The target was a Peptidase M15A C-terminal domain-containing protein, possibly a single domain of it. Its binding site combined the face of an N-terminal helix with a neighboring strand and nearby loops.

Target sequence: MNYTLMRFFEYLLYSNVHFSVTSARRTPEQNKAAGGVPNSQHLVGEAVDIKPYGSTSFSKLLEAIHFFSDNVSPFDQLIIYPTFIHVSFCSRNRRQVIDKRK

Starting sequence of the 85-residue minibinder: SLRRFREELQRLMNEFASYGDITRAEALRILNQSLALADRNISYFSPEERAEVEAVRKAAETSDFLAELIMDVFILLLIAIINNQ

Structure prediction before any mutation:
């Protein structure tokens, strides 16, 4: 898993997207404070929360995430929140998309 | 500079990828170089990220799985660069 997440960050870093990492690995205490479930992928370093900034739109960041998933390595879960995106990688490779922007 | 930081990280990542069956000596050298890179660029790291780098340094003292620790440091270095560009 760490290898895929490493490749994902490398891919985005060299893309023409502007984003920041707002959360990655969490302790159990951090996970509880954030409202995470007991088996959150953040607890095992499989997930990251990111958000676009500057000239990068939400849709442009999502396009980059989908391109990586389709052409390099599939994500397990993609959850789209109003202000940030949760994406995870593990061997499950569900390609699950949950849109919570309402 | 952030450009030099990124260029140095890319060199380490390329070197790590060039090994097939990495030996313990090769892995330890890359790990130490990665930790030194973090030290030279510590101003880009949040307090939480700095603590994670130190956790890797401690784990390296007893771990048989240095390749996993190398990737952990690479991820921390990438996050530090990403969040400061």
């Amino acid at each position: 898993m760490n290898y895929t997440l490493m490749r994902f960050f490398e891919y985005l870093l060299y893309s023409n997207v502007h984003f920041s990492v707002t959360s990655a690995r969490r302790t159990p205490e951090q996970n509880k404070a954030a409202g995470g479930v007991p088996n959150s992928q953040h607890l095992v370093g499989e997930a990251v929360d990111i958000k676009p900034y500057g000239s990068t739109s939400f849709s442009k960041l999502l396009e980059a995430i989908h391109f990586f998933s389709d052409n390099v390595s599939p994500f397990d879960q993609l959850i789209i929140y109003p202000t940030f995106i949760h994406v995870s990688f593990c061997s499950r490779n569900r390609r699950q998309v949950i849109d919570k922007r309402k | 500079s952030l450009r030099r930081f990124r260029e140095e990280l890319q060199r380490l990542m390329n070197e790590f990828a060039s090994y097939g069956d990495i030996t313990r000596a090769e892995a330890l050298r890359i790990l130490n170089q990665s930790l030194a890179l973090a030290d030279r660029n510590i101003s880009y790291f949040s307090p939480e990220e700095r603590a994670e780098v130190e956790a890797v340094r401690k784990a390296a003292e007893t771990s048989d799985f240095l390749a996993e620790l190398i990737m952990d440091v690479f991820i921390l270095l990438l996050i530090a660069i990403i969040n400061n560009q």

All structures and binding effects described here were computed, and none was measured.

At the start, binder helix 4 laid F74, I75, L78, I79 and I82 across a nonpolar patch that included target M6 and F9 on the helix and F19 and V21 on the strand. Binder helix 1 met target M6, E10, L13 and Y14. Each variant was compared with the parent sequence, meaning the best design up to that point.

## Variant 1: I82Y/N83E

I82Y/N83E, in helix 4, was strongly disfavored by the calculation. Binder I82 had rested against target F9 and F19, while N83 hydrogen-bonded to the backbone of target V21. No reliable complex emerged. Crowding by tyrosine or loss of the amide's hydrogen-bond donor could have been responsible.

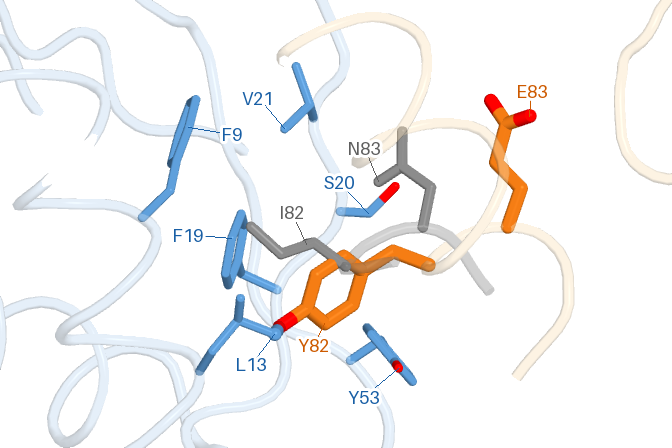
I82Y/N83E near target F9, F19 and V21, with old side chains gray, new ones orange and target residues blue. Dashes in these pictures mark polar contacts in a single prediction; the discussion ignores those that don't recur across predictions.

## Variant 2: R6V/L78F

Computed binding went down with R6V/L78F. In helix 1, binder R6 had lain against target L13 and Y14, whereas valine only grazed Y14. In helix 4, phenylalanine extended the reach of position 78 from target F9 to M6, E10 and L13. The broader contact apparently did not compensate for shortening residue 6.

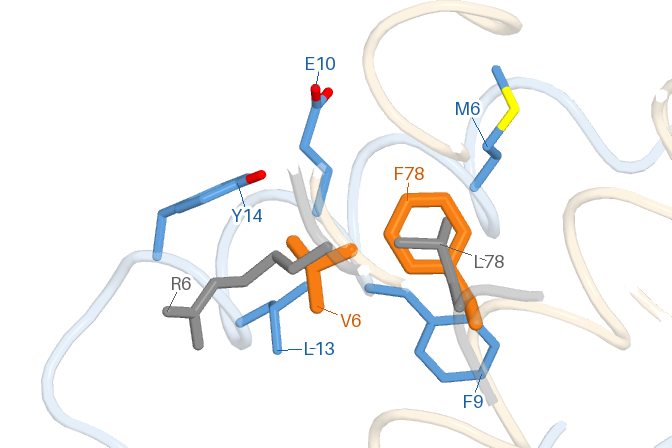
R6V/L78F with target M6, F9, E10, L13 and Y14.

## Variant 3: L9Y

L9Y left computed binding essentially unchanged. Binder L9, in helix 1, had no persistent partner, and tyrosine added a hydrogen bond to target E10. However, binder Q10 lost its own bond to E10, and contacts shifted at binder R6 and Q85. Gains and losses may have cancelled, and the parent sequence was retained.

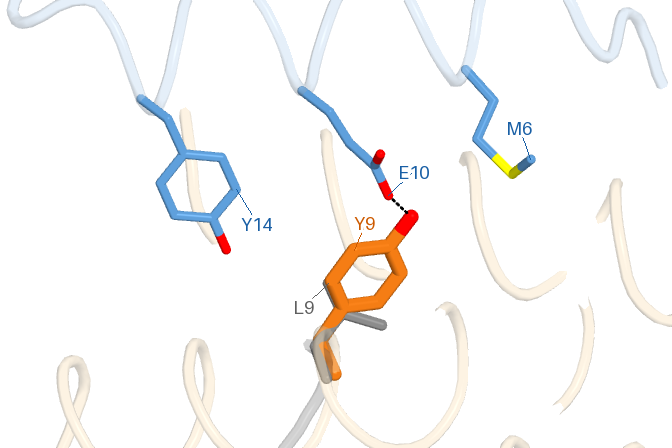
L9Y beside target M6, E10 and Y14.

## Variant 4: F74Y/L78F

The helix 4 pair F74Y/L78F was about level with the parent sequence by the score and was not kept. Binder residue 74 met target M6 with either ring, while F78 added target E10 and L13 to the existing F9 contact. Aromatic side chains seemed tolerated here without offering an advantage.

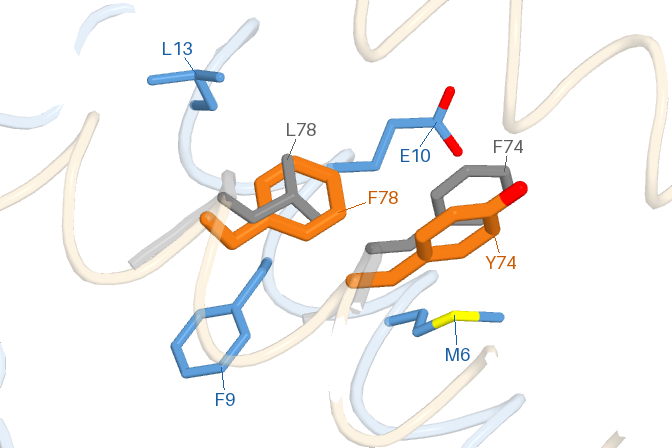
F74Y/L78F with target M6, F9, E10 and L13.

## Variant 5: I75W/L78I

I75W/L78I was predicted to diminish binding. Binder I75 had nestled among target N2, L5, M6 and F9, with L78 also touching F9. The variant could not be placed with confidence. An indole may have been too large for position 75, although the altered branching at 78 could also have mattered.

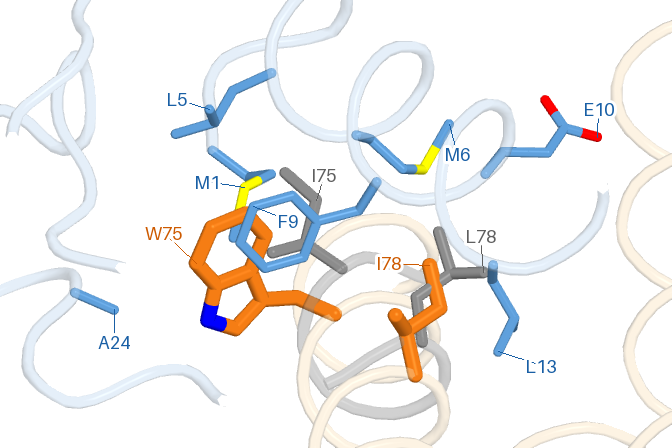
I75W/L78I near target L5, M6 and F9.

## Variant 6: R6V/I75V

R6V/I75V was inferior by the score. Binder V6 lost arginine's contacts with target L13 and Y14. The shorter V75 kept target M6 and F9 but exchanged N2 and L5 for M1. New contacts from binder M71 and D72 apparently failed to offset the trimming of two side chains.

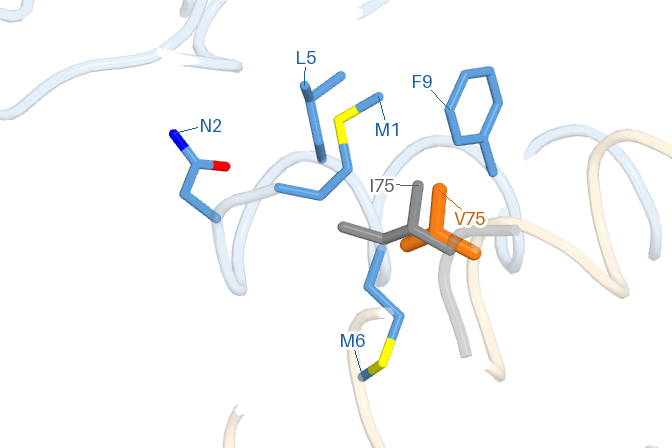
I75V among target M1, N2, L5, M6 and F9.

## Variant 7: Q10W

The calculation was indifferent to Q10W, and the parent sequence stood. In helix 1, binder Q10 had hydrogen-bonded to target E10 and Y14. Tryptophan gave up both bonds but still leaned on Y14, while binder D72 gained a bond to the backbone of target M1. The glutamine's bonds may have been worth little, as is common where water competes.

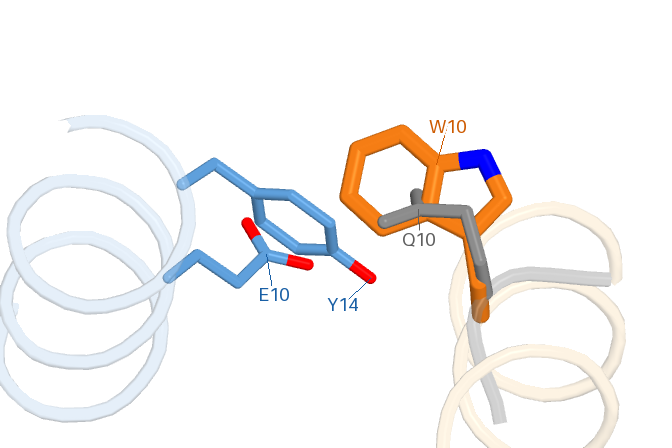
Q10W beside target E10 and Y14.

## Variant 8: E52Y/D72K/I82F

E52Y/D72K/I82F was disfavored by the calculation. Binder residue 52, in helix 3, lost a glancing contact with target R25, and residue 72, in helix 4, traded its hydrogen bond to target N2 for a brush with Y14. Binder F82 left target F9 and F19 for L5, A24, R25, R26 and E46. Because the whole binder docked differently, these contacts did not identify a single cause.

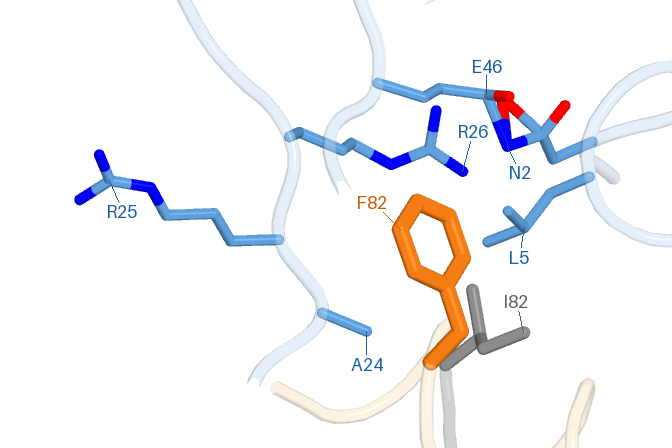
I82F near target L5, A24, R25, R26 and E46, with the old binder superimposed on the new pose.

## Variant 9: I82E

With I82E alone, computed binding went down sharply. Isoleucine had covered target F9 and F19, and the glutamate variant yielded no dependable arrangement. The likely reason was the cost of stripping water from a carboxylate beside nonpolar rings.

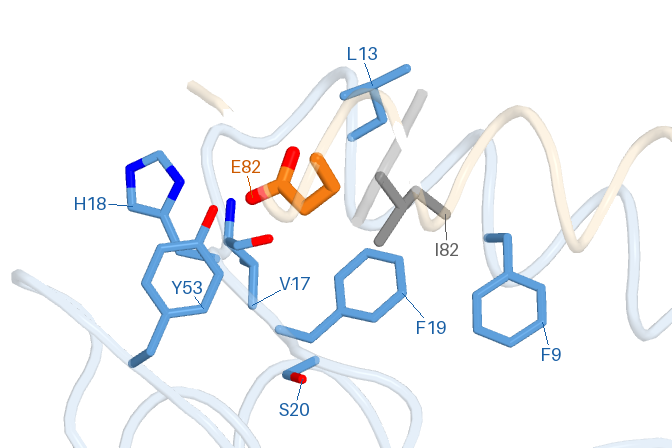
I82E near target F9, L13 and F19.

## Variant 10: F74V/N83M

F74V/N83M proved far inferior by the score. Binder F74 had contacted target M6, and N83 had bonded to the target V21 backbone. The new placement was uncertain, but valine's shorter reach and methionine's inability to replace the amide's hydrogen bond were both plausible causes.

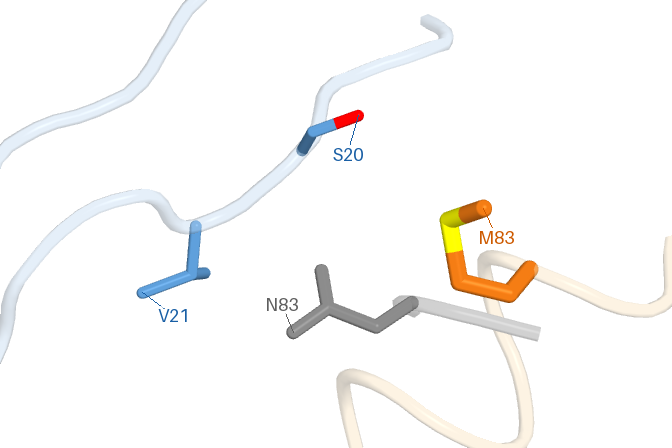
N83M beside target S20 and V21.

## Variant 11: Q85F

Q85F, at the binder's C-terminus, was predicted to diminish binding. The backbone of Q85 had hydrogen-bonded to target Y53, which phenylalanine merely skimmed, and binder I81 lost contact with target L13. Since the lost bond involved the main chain, the ring may have repositioned the binder's tail.

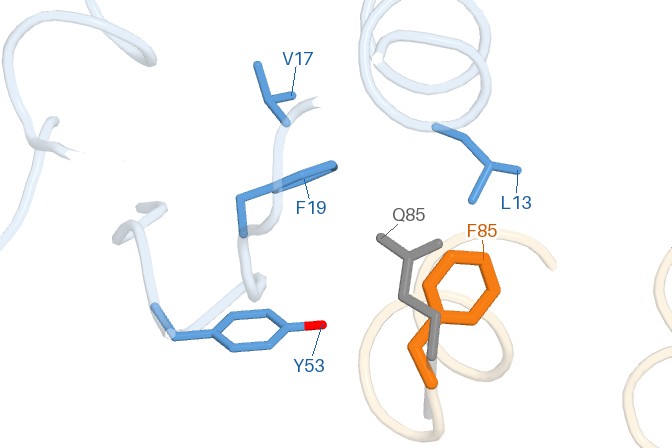
Q85F with target L13, V17, F19 and Y53.

## Variant 12: S46R/M71I

S46R/M71I was strongly favored by the calculation and became the parent sequence. In a binder loop, S46 had made no lasting contact, whereas the longer arginine hydrogen-bonded to the backbone of target V21. In helix 4, M71 had touched only target Y3, while I71 also met N2 and M6, and neighboring binder D72 bonded to the target M1 backbone. The added anchor, the fuller packing or both could have produced the gain.

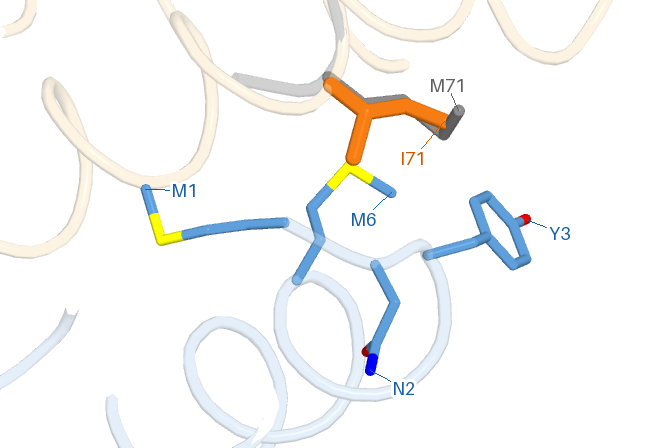
M71I among target M1, N2, Y3 and M6.

## Variant 13: M13R

Computed binding went up with M13R, which was carried forward. In helix 1, arginine preserved methionine's contacts with target M6 and E10 and added a salt bridge to E10. Binder L78 also came against E10. Arginine probably suited this boundary because its aliphatic stem could pack while its tip paired with the acid.

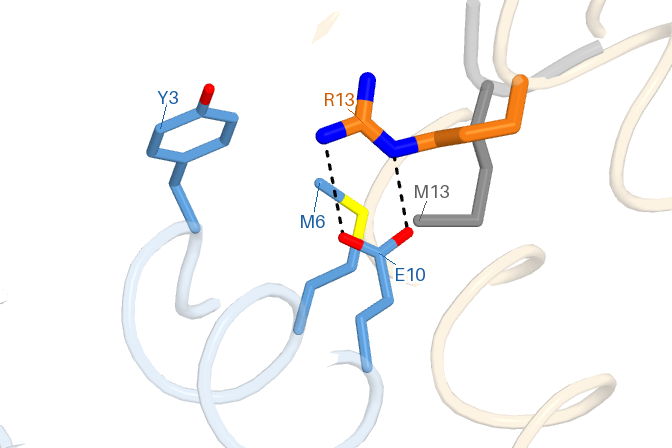
M13R with target Y3, M6 and E10.

## Variant 14: R6L/L9Y/A67P

R6L/L9Y/A67P was superior by the score, and all three mutations entered the parent sequence. Binder R6 by then only grazed target L13, and leucine lightly touched L13 and Y14. Binder Y9 packed against and hydrogen-bonded to target E10, where L9 had lacked a partner. Residue 67, in helix 4, made no stable target contact before or after. Tyrosine offered the most visible explanation, but L9Y alone had been neutral earlier, so the credit could not be assigned.

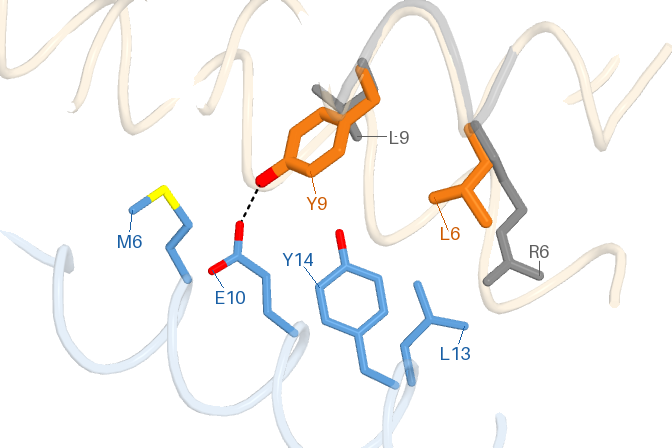
R6L/L9Y near target M6, E10, L13 and Y14.

## Variant 15: E48V/F74Y/L78H

E48V/F74Y/L78H was predicted to diminish binding greatly. Binder residue 48, in helix 3, still brushed target Q30, and residue 74 still met target M6. H78 kept target F9 and E10 but lost M6, and binder Y9 lost its hydrogen bond to E10. A polar imidazole on the nonpolar patch was a likely contributor, though it was not tested alone.

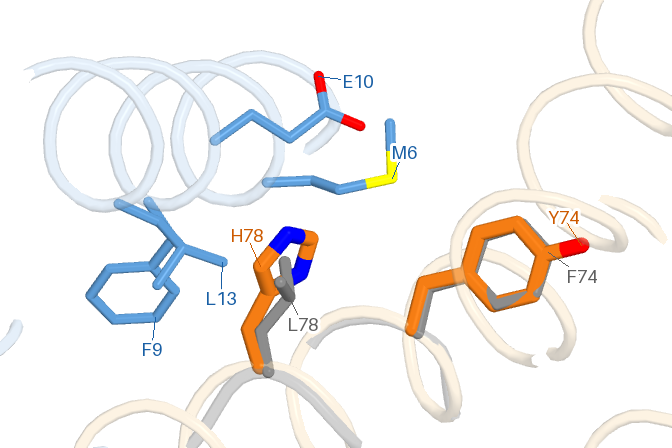
F74Y/L78H with target M6, F9, E10 and L13.

## Variant 16: L6W/N83W

The calculation heavily disfavored L6W/N83W. Binder W6 settled more fully against target L13 and Y14 than leucine had. W83, however, lost both the hydrogen bond and the packing with target V21, and binder I75 lost target L5. The losses along helix 4 presumably outweighed any gain on helix 1.

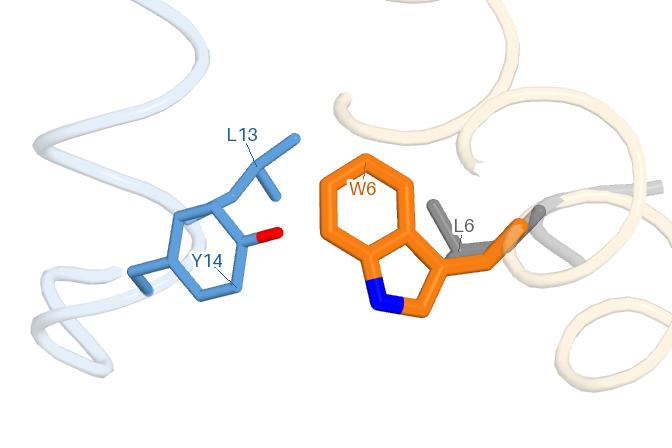
L6W beside target L13 and Y14.

## The resulting design

The best design was variant 14, carrying R6L/L9Y/M13R/S46R/A67P/M71I. It was far superior to the start by the score, and its interface was predicted with confidence.

Final sequence: SLRRFLEEYQRLRNEFASYGDITRAEALRILNQSLALADRNISYFRPEERAEVEAVRKAAETSDFLPELIIDVFILLLIAIINNQ

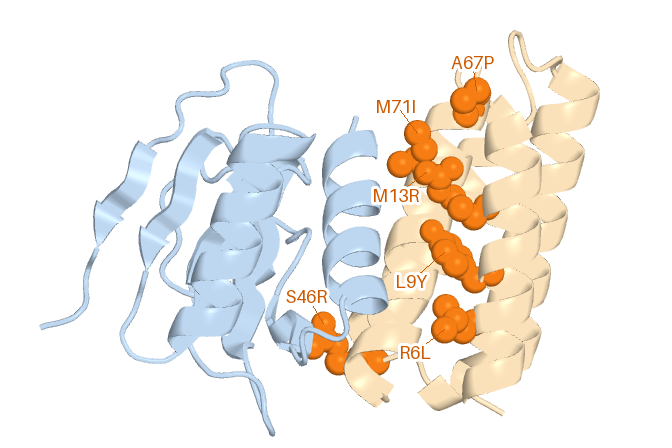
The final complex, with the target pale blue, the binder pale orange and side chains that differ from the start as orange spheres.

The predictions favored a nonpolar face on binder helix 4: I71 on target Y3, F74 on M6, and I75, L78, I79 and I82 around F9. Polar contacts bordered this core. Binder N83 and R46 hydrogen-bonded to the target V21 backbone, binder Y9 and R13 engaged target E10, and binder E52 formed a salt bridge with target R25.

Single mutations gave the clearest guidance, favoring a long, positive side chain at binder position 13 and disfavoring an acid at 82 or phenylalanine at 85. Combined mutations suggested, less directly, keeping isoleucine at 75, a nonpolar residue at 78 and the small amide at 83, and avoiding bulky rings at 82 and valine at 6 or 74.